# Editing a nanobody against a DUF3297 family protein

The target was a DUF3297 family protein from Burkholderiales.

Target sequence: MTDTTQRPALPDRLSVHPGPHHVPAVFEHDIGIRFNGQERFDVEEYCVSEGWIKVPAGKTRDRKGRPLLIQLKGQVEAFYK

Starting nanobody, numbered sequentially rather than by an antibody scheme: QVQLVESGGGLVQAGGSLRLSCVVSGSTDGYDITGWYRQAPGKQRELVAAISKFGGEEYVDSVKGRFTISKDNAKKTVYLQMNSLKPEDTADYFCNLSNRYDPDADVWGQGTQVTVSS

All structures and binding outcomes here were computed predictions, untested by experiment.

## CDR1, CDR2 and the surface around target V16

The first design combined D29S in CDR1 with K53G in CDR2. D29 had rested on target P24, while K53 had lain against target V16, H22 and F27 and hydrogen-bonded to H22. The result was expected to be a much weaker binder than the start. It could not be placed reliably on the target, perhaps because glycine removed the lysine's whole contact surface, though either edit could have contributed.

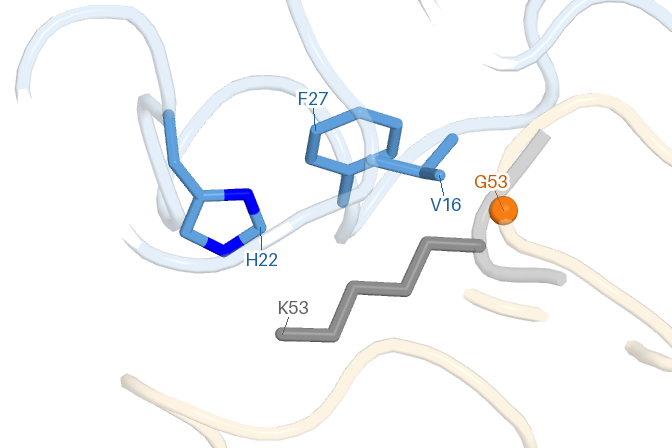
K53G beside target V16, H22 and F27, with the old side chain in gray, the new in orange and target residues in blue. Each close-up shows one of several predicted models, with close polar atoms joined by dashes; only those that persist from model to model count as bonds in the text.

K53L alone replaced the same lysine at target V16, H22 and F27. A weaker binder was expected, again with no dependable pose. Leucine is hydrophobic but branched and lacks a polar tip, so lysine's reach or charge probably mattered.

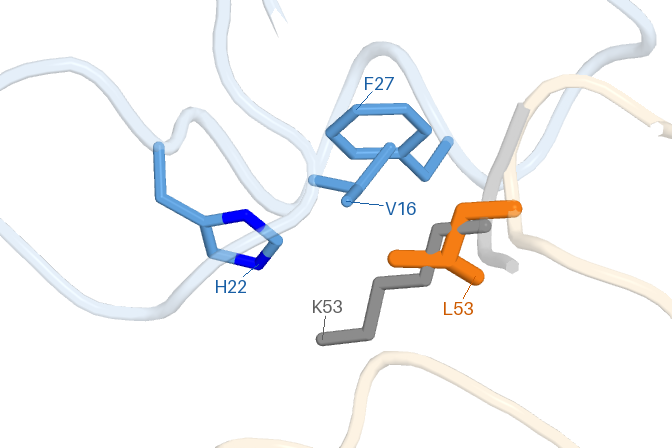
K53L with target V16, H22 and F27.

Next came D32Y with S52V. D32 had touched target V16, hydrogen-bonded to H17 and formed a salt bridge with R66, while S52 had only grazed target V43. This design was expected to bind more weakly than the start. Without a trustworthy pose, a poor fit of bulkier, less polar side chains was only a possible explanation.

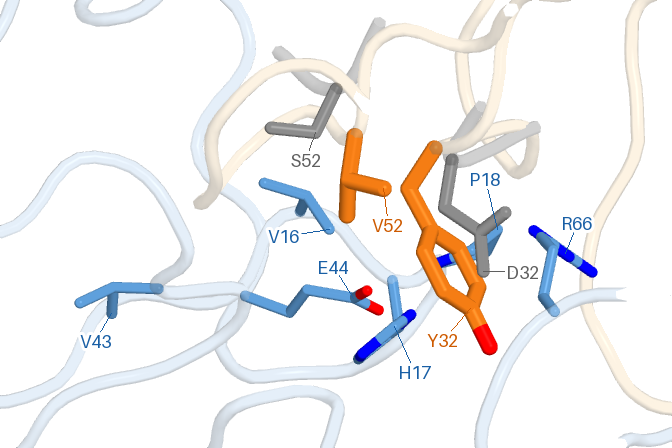
D32Y and S52V laid onto the earlier pose, near target V16, H17, P18, V43, E44 and R66.

## The loops around target F41 and E44

G56A in CDR2 was paired with P103L in CDR3. The old residues had just brushed target F41 and R63, respectively. The expectation was a weaker binder, so the start remained the working design. A56 now met target D42, and L103 met target R63 and K64. Nonpolar groups may have gained little beside these charged residues, despite the added contact.

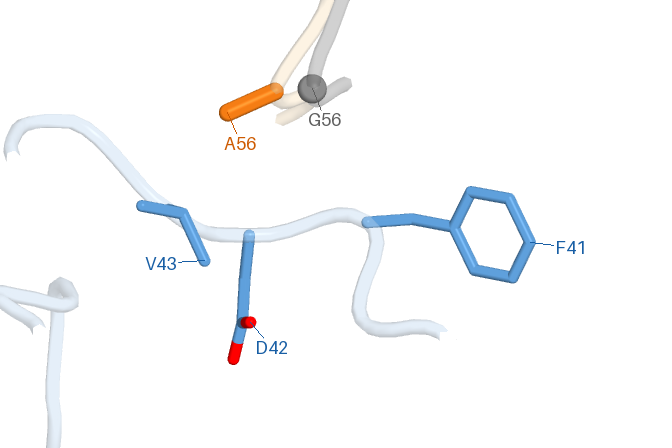
G56A near target F41, D42 and V43.

D32N and E58K each replaced an acidic residue. D32 had engaged target V16, H17 and R66, whereas E58 had scarcely reached target R66 and P67. Expected to be a stronger binder, this became the working design. In a shifted pose, N32 touched target V16 and hydrogen-bonded to the backbone of V43, while binder K58, I33 and A50 gathered against target F41. Binder D29 left target P24 and took over from K53 as the hydrogen-bond partner of target H22. A less negative binder plausibly suited the acidic target D42 and E44, and lysine's long carbon chain could cover the F41 ring, but neither edit was tested alone.

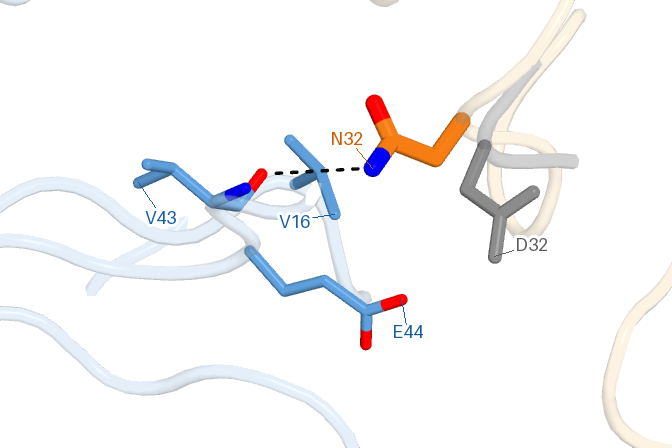
D32N with target V16, V43 and E44, the old binder laid onto the new pose.

G30S altered a CDR1 glycine that had lightly touched target V16 and P18. The design was expected to be a stronger binder, and the edit was carried forward. S30 made no lasting target contact, but binder Y101 gained a hydrogen bond to target E44, while N32 lost its hold on target V16 and V43. The benefit was probably indirect, perhaps through a less flexible loop.

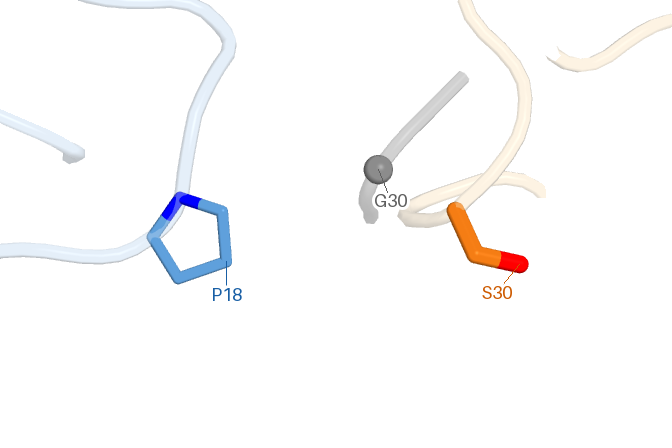
G30S near target P18.

Another design joined D29N to I33F. D29 had hydrogen-bonded to target H22, and binder I33 had leaned on target F41. Together the edits were expected to give a weaker binder than the working design. F33 still met F41, but N29 only skimmed target P24, making the lost histidine bond a plausible cost.

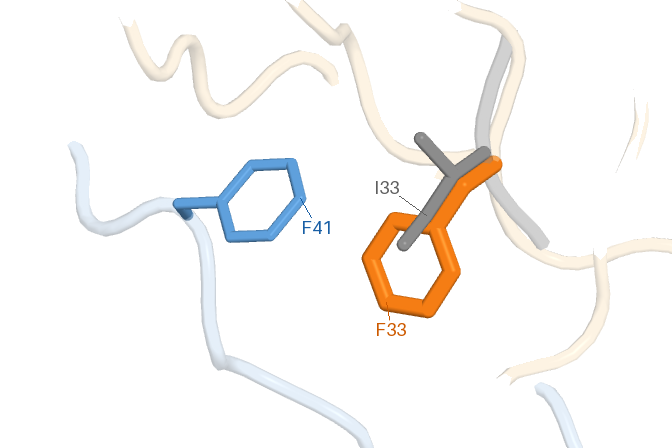
Binder edit I33F beside target F41.

## The hydrophobic patch and target H22

N32A came with F54W. N32 had been in marginal contact with target V16 and H17, while F54 had nestled among target L14, V16, F27, I31, I33, V43, E44 and Y46. A far weaker binder was expected, and no reliable pose emerged. Tryptophan may have been too large for this mostly hydrophobic pocket, although a cost from N32A could not be excluded.

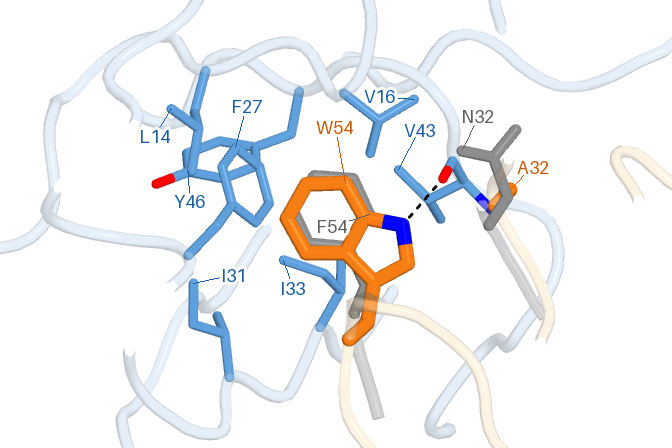
F54W and N32A with target L14, V16, F27, I31, I33, V43 and Y46.

D29N was then combined with K53R, changing the partner of target H22 and the lysine lying across target V16 and F27. This pair was expected to make a much weaker binder. R53 kept those contacts and hydrogen-bonded to the V16 backbone, and binder G55 gained a backbone bond to target I31. However, N29 had no stable contact, and framework N73 lost its hydrogen bond to target D30. The losses apparently outweighed the new bonds.

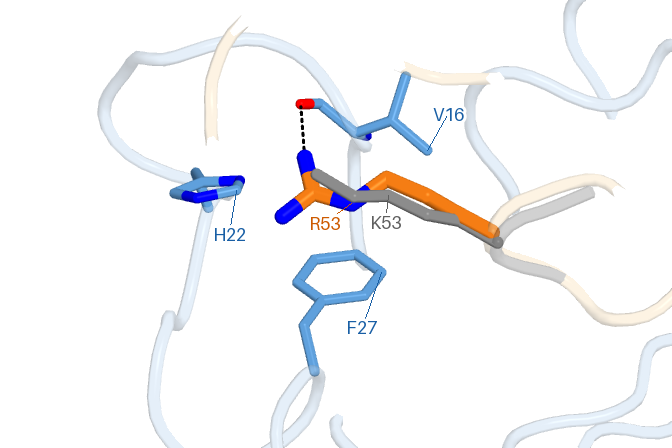
K53R with target V16, H22 and F27.

D29P changed only the aspartate bonded to target H22. The design was expected to be a weaker binder. P29 merely grazed target V16 and P18. Binder R100 and Y101 found new hydrogen bonds to target R61 and H17, but the bond from N73 to target D30 disappeared. Proline cannot replace aspartate's side-chain hydrogen bond and restricts the backbone, either of which might have mattered.

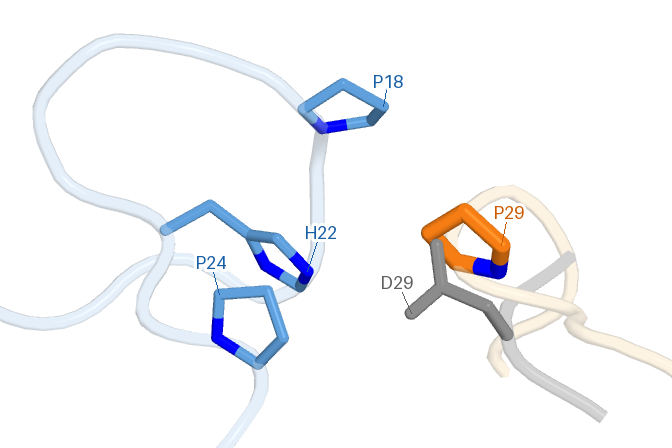
D29P near target P18, H22 and P24.

## Contacts with target E44

G55P and Y101F were introduced together. The G55 backbone had hydrogen-bonded to target K81. Y101 had lain against target H17, E44, R61 and P67, bonding to E44 through its side chain and to R61 through its backbone. The expected result was a far weaker binder. P55 kept the K81 bond and touched target D30 and I31, but the pose shifted, F101 moved to target F41, and framework K71 lost its salt bridge with target D30. The tyrosine hydroxyl may have helped position CDR3, though proline could also have strained CDR2.

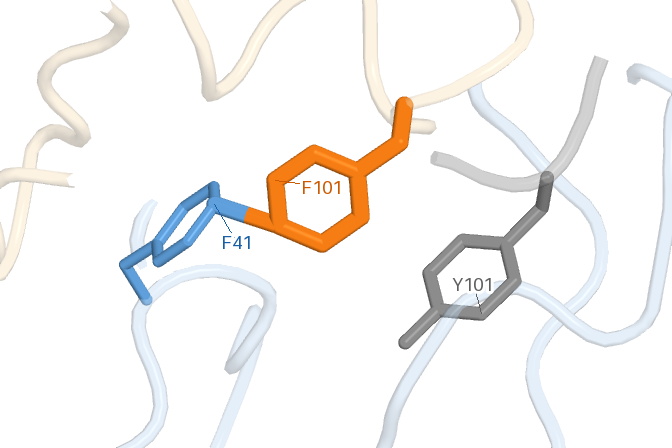
Y101F and target F41, with the old binder laid onto the new pose.

I33Y and T34M changed neighbors in CDR1. Binder I33 had contacted target F41, while T34 had no consistent target partner. The pair was expected to yield a stronger binder, and both edits entered the working design. Y33 kept the F41 contact and added a hydrogen bond to target E44, while M34 remained outside the interface. Binder D29 settled against target H22 and N32 regained target V16, though N73 lost a bond to target D30. Tyrosine offered a hydroxyl that the earlier phenylalanine lacked, a likely advantage, but the accompanying edits differed and M34 might have helped indirectly.

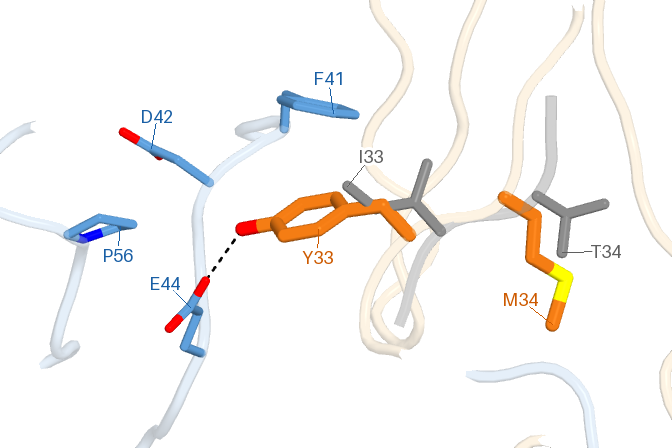
I33Y and T34M with target F41, D42, E44 and P56.

## CDR2 against target V16 and F41

N32D was paired with K53G. Both old residues had touched target V16, and K53 had also covered target F27. Against the working design, a much weaker binder was expected. D32 hardly reached target H17, G53 kept only glancing contacts, and binder D29 lost target H22. Removing the lysine's packing and making the binder more negative were both plausible causes.

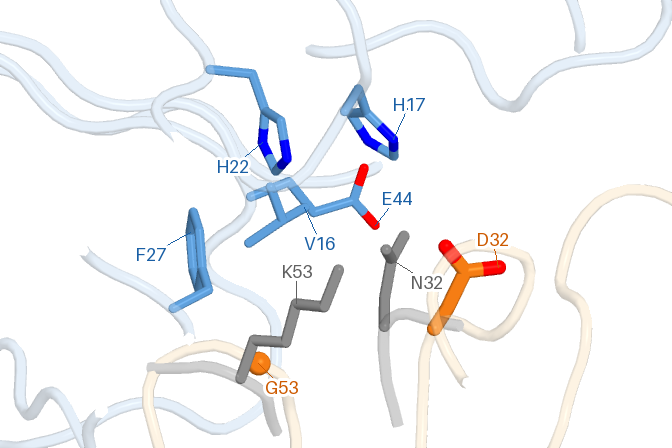
K53G and N32D near target V16, H17, H22, F27 and E44.

S52H and K58R changed residues that had both rested on target F41, with S52 also hydrogen-bonded to its backbone. This design was expected to bind far more weakly, and its placement was uncertain. Histidine may have crowded a space suited to serine, but arginine's share was unknown.

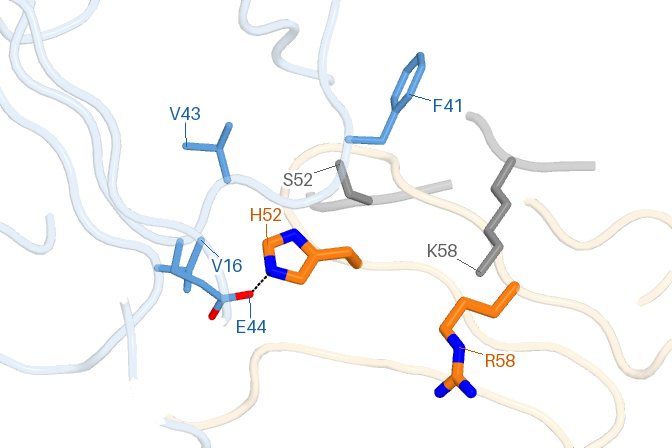
S52H and K58R with target V16, F41, V43 and E44.

N32S and S52Y replaced the asparagine touching target V16 and the serine bonded to target F41. Here too the expectation was a much weaker binder. In a shifted pose, S32 hydrogen-bonded to target H17, but Y52 only brushed F41, and binder Y33 and D29 lost their side-chain contacts with target F41 and H22. The large ring at position 52 may have pushed the interface apart.

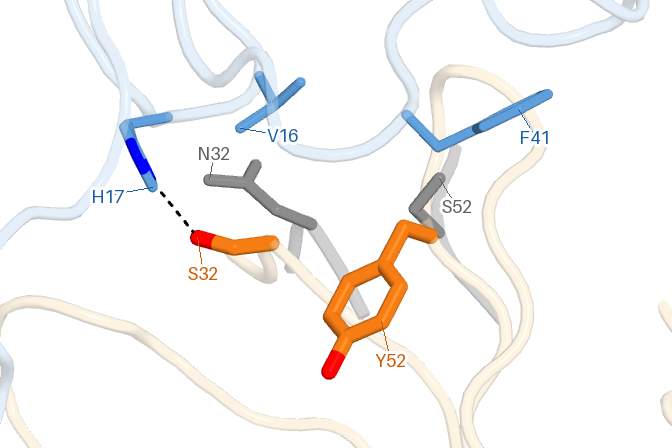
N32S and S52Y near target V16, H17 and F41, with the old binder laid onto the new pose.

K58D alone reversed the charge of the lysine lying on target F41. It was expected to produce a far weaker binder, and no convincing pose was found. Aspartate was probably too short to cover the ring and may have been repelled by nearby acidic target residues, consistent with the earlier result for the design containing E58K.

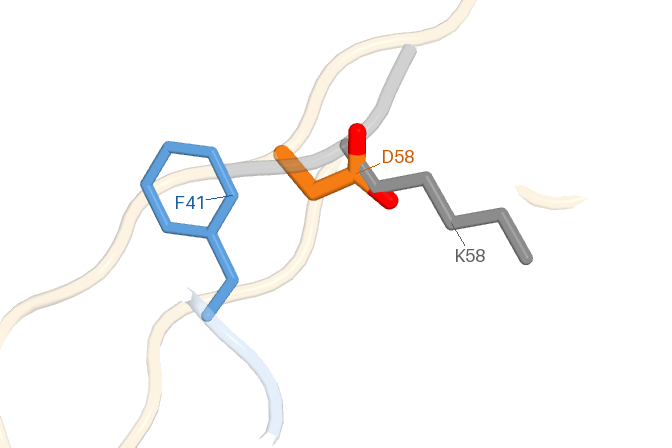
K58D beside target F41.

## The whole interface

The best design carried G30S, D32N, I33Y, T34M and E58K. Its interface was predicted with confidence, and it was expected to be a much stronger binder than the start.

Final sequence: QVQLVESGGGLVQAGGSLRLSCVVSGSTDSYNYMGWYRQAPGKQRELVAAISKFGGEKYVDSVKGRFTISKDNAKKTVYLQMNSLKPEDTADYFCNLSNRYDPDADVWGQGTQVTVSS

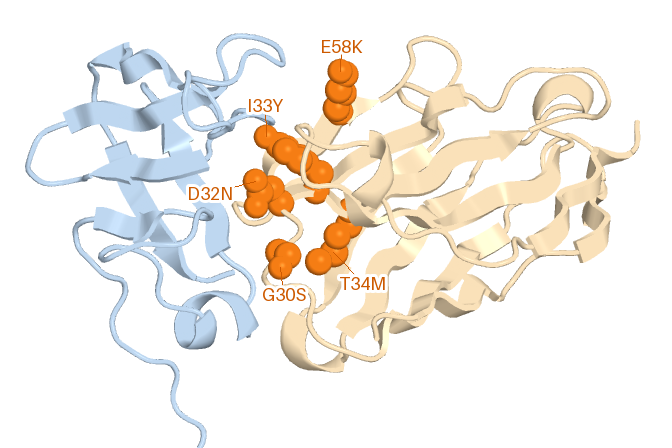
The final complex, with the target pale blue, the binder pale orange and side chains that differ from the start as orange spheres.

The predictions favored a binder that filled the target's hydrophobic pocket with F54 and laid K53 across target V16 and F27. Around target F41, they favored a small hydrogen-bonding serine at binder position 52, a long, positive lysine at 58 and tyrosine at 33. Binder Y33 and Y101 both supplied hydroxyls to target E44, D29 bonded to target H22, and framework K71 and N73 held target D30. Serine at binder position 30 seemed to help indirectly, and neutral asparagine suited position 32.

The predictions argued most directly against aspartate at binder position 58, leucine at 53 and proline at 29. On the less certain evidence of paired edits, they also disfavored enlarging S52 or F54, stripping the side chain from K53, and removing the charge of D29 or the hydroxyl of Y101.